Scientist: The target is a UPF0033 domain-containing protein, or possibly one domain of it: MDQSFNFPKQSPETAGKDISDKKGNVLDLKGTPCPINYVKAKLFLENLEAGDNLQIILDEGEPIKNVPESLKNDGHKILSIEKTGEFYKVTVKKG

The starting nanobody is: DVQLQASGGGSVQAGGSLRLSCVASQNLSDLFVMGWYRQVPGSQRERVALILDKYTSYAGSVEGRFTISRDNAKNSIYLQMNNLKPEDSAVYYCRASFLGSYWGQGTQVTVSS

In silico complex, binder last:
Amino acid sequence: MDQSFNFPKQSPETAGKDISDKKGNVLDLKGTPCPINYVKAKLFLENLEAGDNLQIILDEGEPIKNVPESLKNDGHKILSIEKTGEFYKVTVKKG
Amino acid sequence: DVQLQASGGGSVQAGGSLRLSCVASQNLSDLFVMGWYRQVPGSQRERVALILDKYTSYAGSVEGRFTISRDNAKNSIYLQMNNLKPEDSAVYYCRASFLGSYWGQGTQVTVSS
């Protein structure tokens, strides 16, 4: 079960001033149930360029267990998962 | 079939402002990702701004100067462009995406120095 959250290797990339630094690249999906949370994340990522980053905020439980894995299956990279209080911040690189 | 009509382009001096509008022919759900793209002749169309529900994303070159917004009651999105620069000159296109893509016709923005 814990292996389902295999964190991707840290990007050797400096975060720099990439889009990941902008508030417009945060998708706050707290309170959004599966599968709608995944659908919103997927749709937003489909409109980004390959290599762009998106930070997604998810509730614990079903969202954090399922959404990152589903996005990885779609071909995106999970760069980090950080627990903040009772929710998670997931950084995704558009594949 | 969704039709998008973009408007609000024009000529303005550097430092000026313009507001682009894009009206959809029908009500679009909050699952549509809508946005603005721009193209200069000889270049590829580039993403300028996106909106999904209340969430937005901007190209770095326009961050802090452009604001995308959506008014569902009017089936419209807008792009408020402030502090315009000559490099913002382009044809601007609106797009709506959900199970397919729909593009509006372009509206020309020309910024003179």

Colleague: All structures and binding outcomes here are computational predictions, and none has been measured.

Scientist: Numbering sequentially along each chain, what does Y55N in the nanobody's CDR2 do?

Colleague: It ranks better, and N55 enters the parent sequence. The tyrosine lies against target L27 and D28 and hydrogen-bonds to the D28 backbone. Asparagine keeps that bond and the L27 contact, and adds a hydrogen bond to target K40. A compact polar group seems to suit this spot.

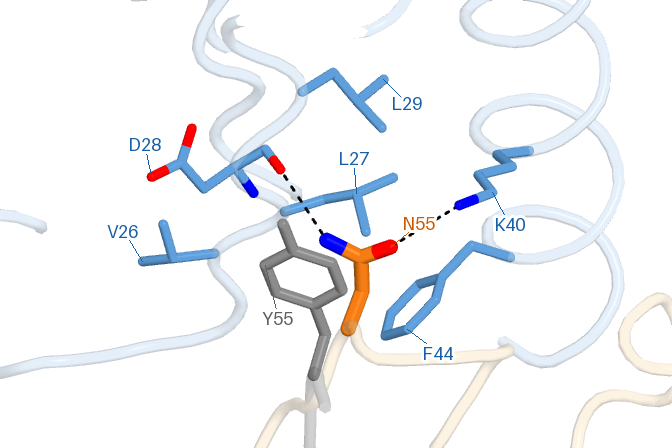
Y55N near target L27, D28 and K40, with the old side chain gray, the new one orange and target residues blue. Only one of the repeated predictions is pictured each time, with dashes for its possible hydrogen bonds; the text goes by what most predictions agree on, which may be fewer bonds.

Scientist: What about S97Q in CDR3?

Colleague: That candidate comes out behind in the prediction. Serine only grazes target N47, and with glutamine the complex has no reliable placement. The longer side chain may not fit its present surroundings, so the parent keeps serine.

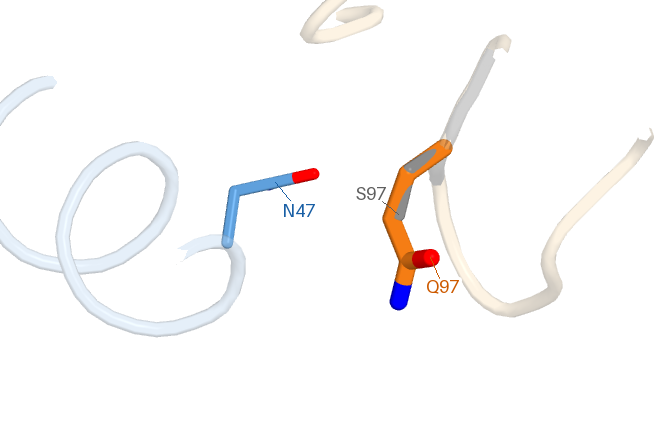
S97Q overlaid on the parent's pose, beside target N47.

Scientist: And L50K in CDR2 together with S97G?

Colleague: The pair is predicted to be very damaging. Binder L50 rests against target F44, while S97 skims target N47, and the candidate has no convincing pose. A charge beside the aromatic ring could be costly, and glycine could loosen CDR3, but their effects can't be separated.

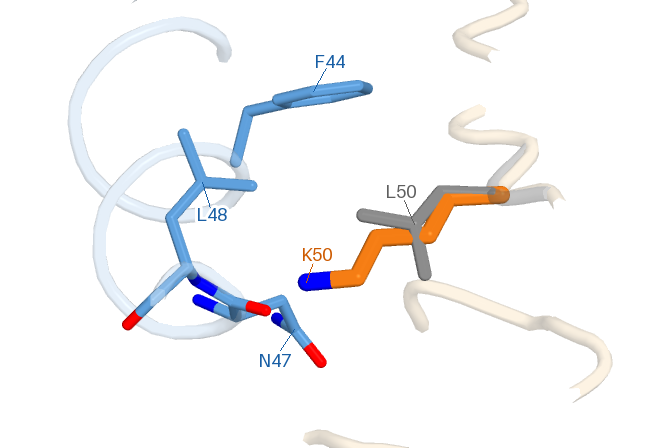
L50K overlaid on the parent's pose, near target F44, N47 and L48.

Scientist: Suppose V33F in CDR1 is combined with F98D in CDR3.

Colleague: This ranks far worse, and the parent stands. Binder V33 sits against target L43 and N47, and binder F98 also meets L43. With both replaced, the docking is uncertain. The new ring might crowd the target helix, or aspartate might be a poor neighbor for its leucine.

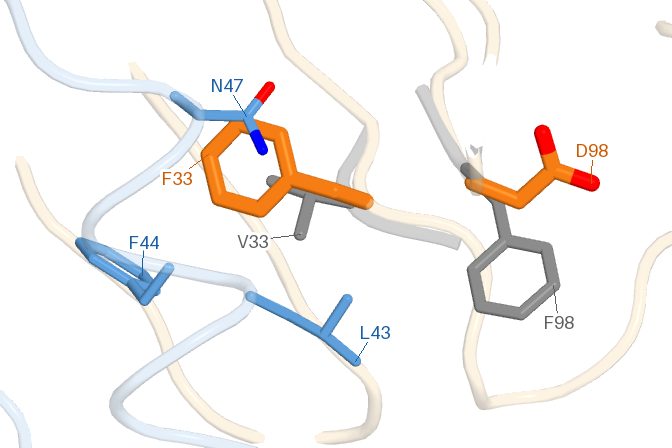
V33F and F98D overlaid on the parent's pose, near target L43, F44 and N47.

Scientist: How does L52A in CDR2 fare?

Colleague: It is predicted to be tolerated, with no real gain, so leucine stays. The leucine touches target K40 and F44, whereas alanine keeps only F44. Binder L31 trades target L43 for K40, and binder S57 loses its F44 contact. The full bulk of leucine appears dispensable here.

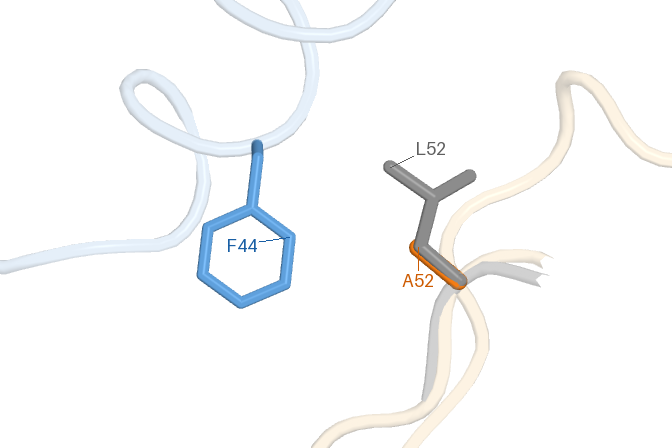
L52A beside target F44, with the old binder overlaid on the new pose.

Scientist: What happens with L50I?

Colleague: The ranking is essentially unchanged. Isoleucine meets target F44 just as leucine does, while the nanobody repositions and its L31 reaches target K40. Moving the branch of a similarly sized hydrophobic side chain seems to offer little, and the substitution isn't kept.

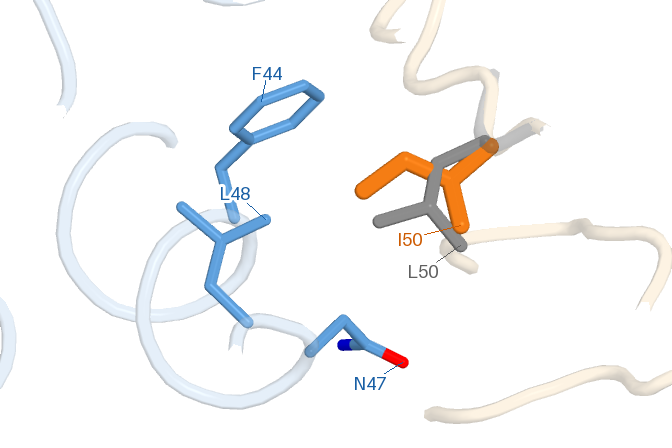
L50I near target F44, N47 and L48, with the old binder overlaid on the new pose.

Scientist: Take two CDR3 substitutions together, S97R and F98I.

Colleague: They come out far behind in the prediction. In the parent, S97 brushes target N47 and F98 leans on target L43, but the candidate has no dependable binding mode. Arginine's size and charge or the loss of the ring could be responsible.

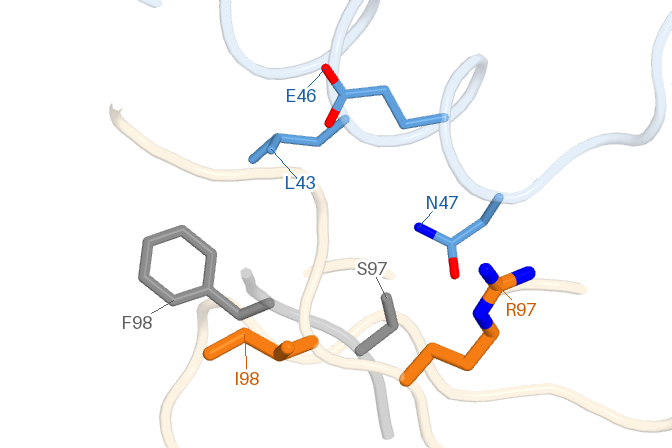
S97R and F98I near target L43, E46 and N47.

Scientist: What if F32Q in CDR1 comes with the reversion N55Y?

Colleague: That ranks worse, so neither is adopted. Binder F32 has no consistent contact with the target, while N55 hydrogen-bonds to target K40 and the D28 backbone. The new pose is unresolved. Tyrosine already ranks below asparagine at position 55, which may explain part of the drop, but the share due to F32Q is unknown.

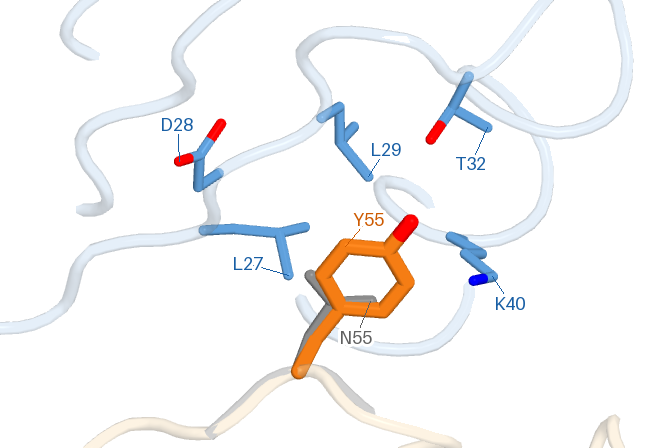
N55Y overlaid on the parent's pose, near target L27, D28 and K40.

Scientist: What does L50M do?

Colleague: It is predicted to be advantageous and joins the parent sequence. Where leucine reaches target F44, methionine spans F44, N47 and L48 as the nanobody settles differently. Its long, flexible, uncharged side chain probably follows this surface more closely. Binder L31 also gains target K40, though that happens with the neutral L50I too.

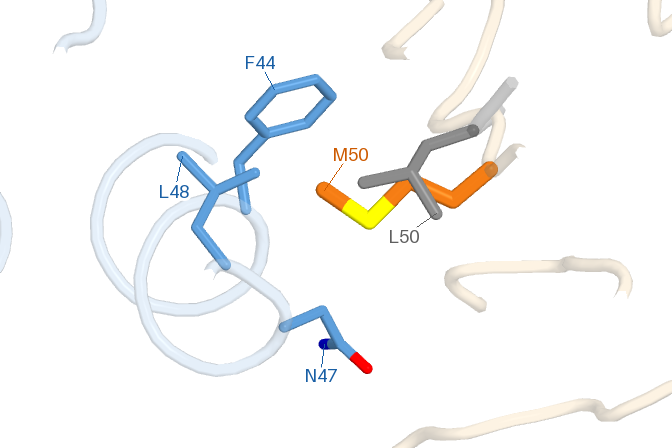
L50M near target F44, N47 and L48.

Scientist: How about V33I?

Colleague: The candidate ranks worse, and valine remains. Isoleucine touches the same target residues, L43 and N47, so its extra carbon finds no new partner. Meanwhile, the salt bridge between the nanobody's framework R47 and target D52 disappears, although that need not be the cause.

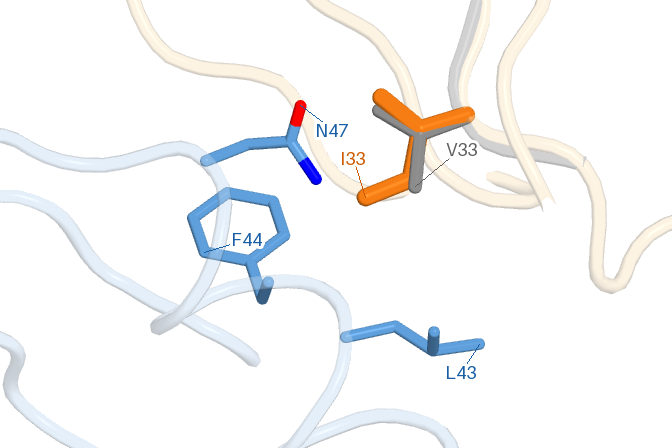
V33I near target L43, F44 and N47, with the old binder overlaid on the new pose.

Scientist: And D53N in CDR2?

Colleague: The prediction puts it far behind. Binder D53 forms a salt bridge with target K40, and with asparagine no trustworthy pose emerges. The two side chains are nearly the same shape, so the negative charge is very likely what matters. The parent keeps it.

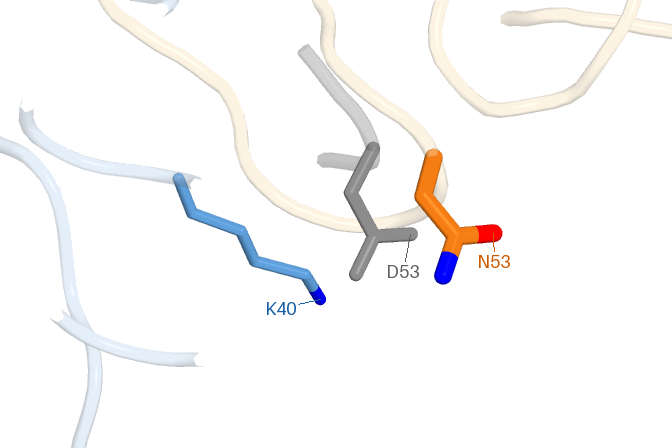
D53N beside target K40.

Scientist: Does T56L, also in CDR2, change anything?

Colleague: It ranks worse and is left out. Threonine makes only glancing contact with target N25, V26 and F44. Leucine is just as peripheral, near target G24, V26 and F44, and the binding orientation changes. These faint contacts don't explain the decline.

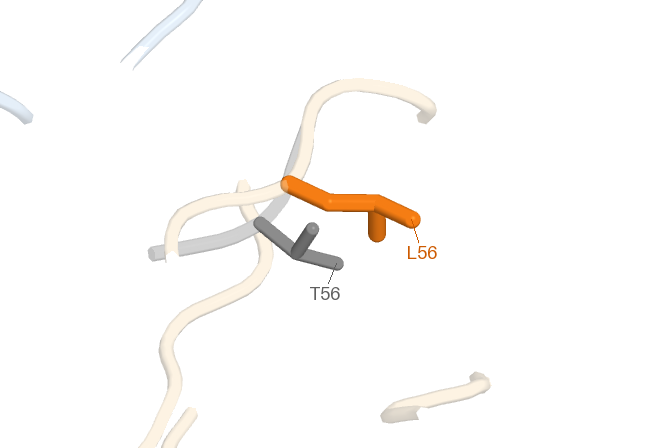
Close-up of T56L, with no target residue near enough to be drawn.

Scientist: What comes of pairing V33L with S97Q?

Colleague: The pair ranks far better, and both enter the parent sequence. Binder L33 retains target L43 and N47 and adds F44. Binder Q97 lies against L43 and hydrogen-bonds to N47, which serine barely reaches. In the adjusted pose, binder Y37 also hydrogen-bonds to target N47, while the bridge from binder R47 to target D52 is lost.

S97Q alone ranks worse in the earlier parent, so its effect may depend on L33, M50 or both. Alternatively, V33L could supply most of the gain.

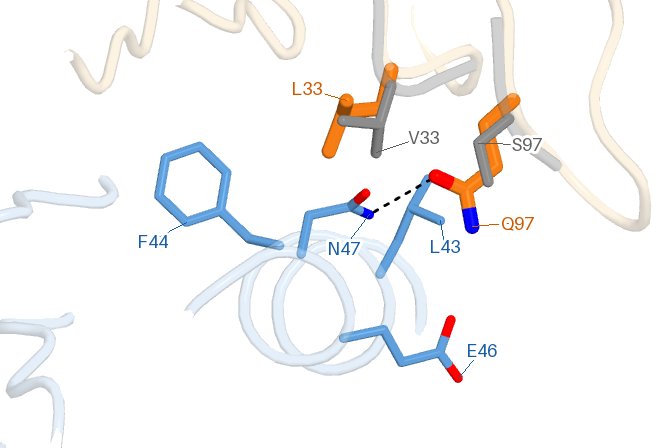
V33L and S97Q near target L43, F44 and N47.

Scientist: Consider L52R with D53N.

Colleague: This is predicted to be strongly damaging. Binder L52 now nestles among target K40, L43 and F44, and D53 pairs with K40. The candidate can't be placed reliably. Removing a negative charge and adding a positive one near a lysine is plausibly unfavorable, though D53N alone already causes a large drop.

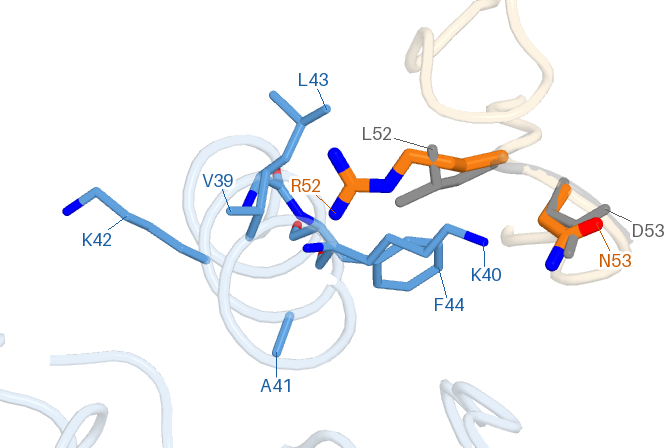
L52R and D53N overlaid on the parent's pose, near target K40, L43 and F44.

Scientist: And L52Y with Q97L?

Colleague: It also ranks far worse, with no well-defined complex. Tyrosine may be too large for the space binder L52 occupies by target K40, L43 and F44. Leucine at binder position 97 cannot make glutamine's side-chain hydrogen bond to target N47. Either could account for the result.

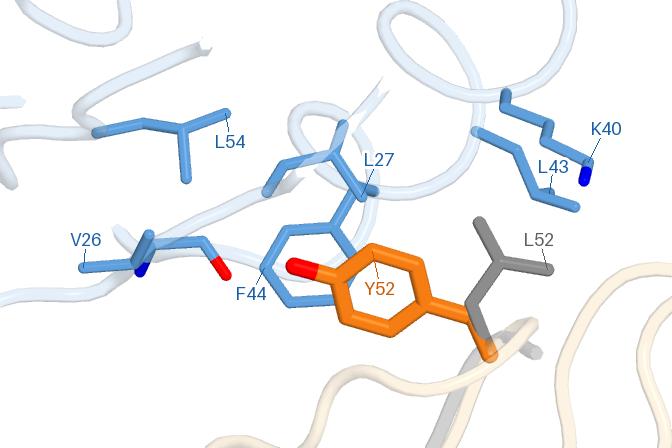
L52Y overlaid on the parent's pose, near target K40, L43 and F44.

Scientist: Where does S57Y in CDR2, with the reversion Q97S, land?

Colleague: Far behind the parent in the prediction. Tyrosine touches target N25, F44 and L48 but loses serine's hydrogen bond to N25. Binder S97 gives up the contact with target L43 and the bond to target N47. The nanobody moves, bringing its R47 against target L48. The added packing apparently doesn't repay the lost polar bonds, though neither substitution is isolated.

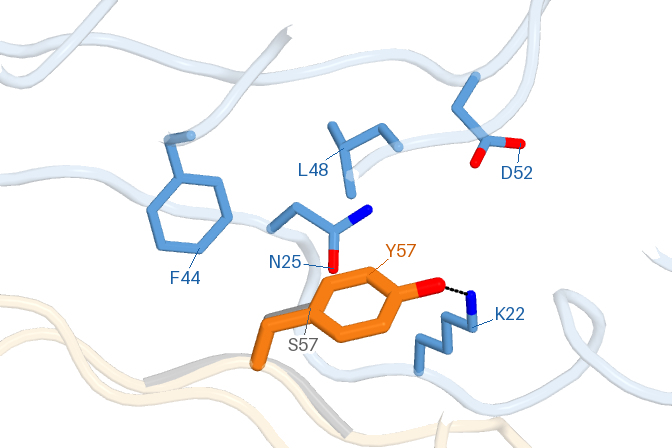
S57Y near target N25, F44 and L48, with the old binder overlaid on the new pose.

Scientist: What about L33V alongside M50P?

Colleague: That candidate ranks much worse and has no credible pose. Binder L33 and M50 together cover target L43, F44, N47 and L48. Both replacements have less reach, and proline may also distort the nanobody's strand. The parent is unchanged.

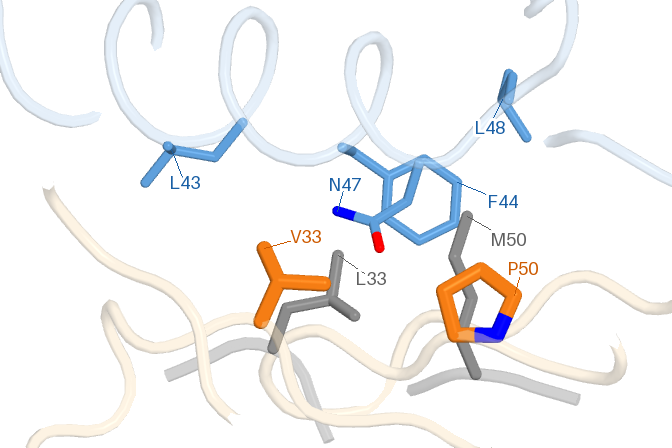
L33V and M50P near target L43, F44, N47 and L48.

Scientist: How does M34T in CDR1 compare?

Colleague: It is predicted to be tolerated, ranking level with the parent, and isn't carried forward. Neither side chain makes steady contact with the target, which may be why little changes. Binder N55 picks up a contact with target F44 without evident benefit.

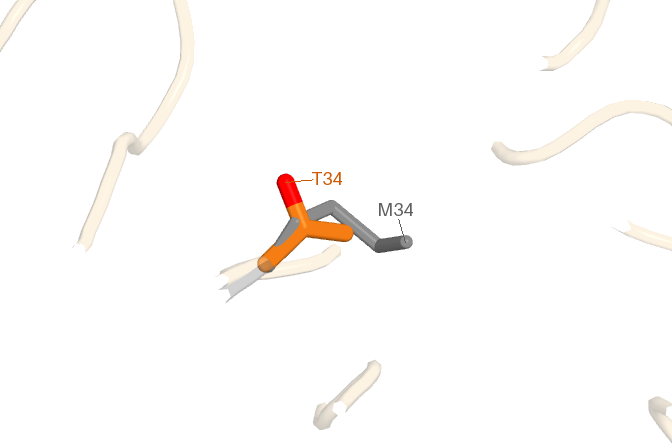
Close-up of M34T, with no target residue near enough to be drawn.

Scientist: And T56P together with F98R?

Colleague: They come out ahead in the prediction, and both are kept. Binder P56, like threonine, only skirts target V26 and F44. Binder F98 by now merely grazes target V39 and L43, and arginine grazes just L43. The contacts don't explain the gain. Proline might steady CDR2, or arginine might suit an exposed position, but neither can be credited alone.

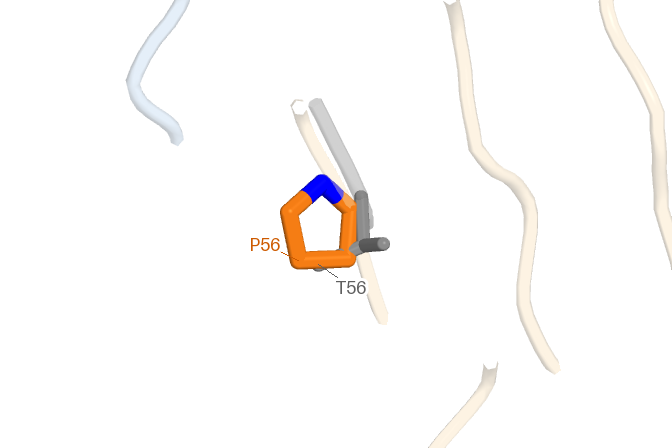
Close-up of T56P, with no target residue near enough to be drawn.

Scientist: Which design ranks best overall?

Colleague: The one carrying V33L, L50M, Y55N, T56P, S97Q and F98R. It ranks far better than the start and has a confidently predicted interface. Its sequence is: DVQLQASGGGSVQAGGSLRLSCVASQNLSDLFLMGWYRQVPGSQRERVAMILDKNPSYAGSVEGRFTISRDNAKNSIYLQMNNLKPEDSAVYYCRAQRLGSYWGQGTQVTVSS

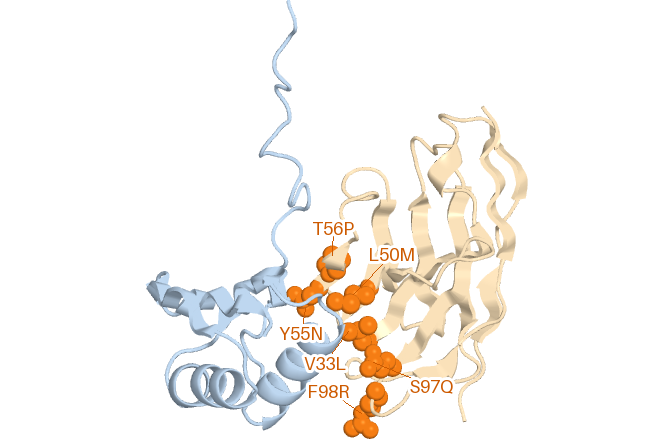
The whole final complex, with the target pale blue, the binder pale orange and the side chains that differ from the start as orange spheres.

Scientist: So what does this target want from a binder?

Colleague: The predictions favor close coverage of the target's helical face at K40, L43, F44 and N47, along with neighboring L48. Aliphatic side chains do the packing: binder L33 and M50 in the middle, with L31 and L52 toward target K40. Reach and shape seem to matter, since methionine outranks leucine and isoleucine at position 50, while position 52 tolerates alanine.

Around that patch, the predictions favor well-matched polar partners. Target K40 forms salt bridges with binder D53 and D30, and the charge at position 53 looks especially important. Target N47 hydrogen-bonds with binder R95 and Q97, and through its backbone with binder R47, although glutamine at 97 is favored only in the company of L33 and M50. Small polar residues hold the edge, with binder N55 bonding to the target's D28 backbone and binder S57 to target N25.

The predictions argue against neutralizing binder D53, and against isoleucine at 33 or leucine at 56. More tentatively, because these substitutions come in pairs, they disfavor lysine or proline at 50, arginine at 52 or 97, and large aromatic rings at 33, 52 or 57.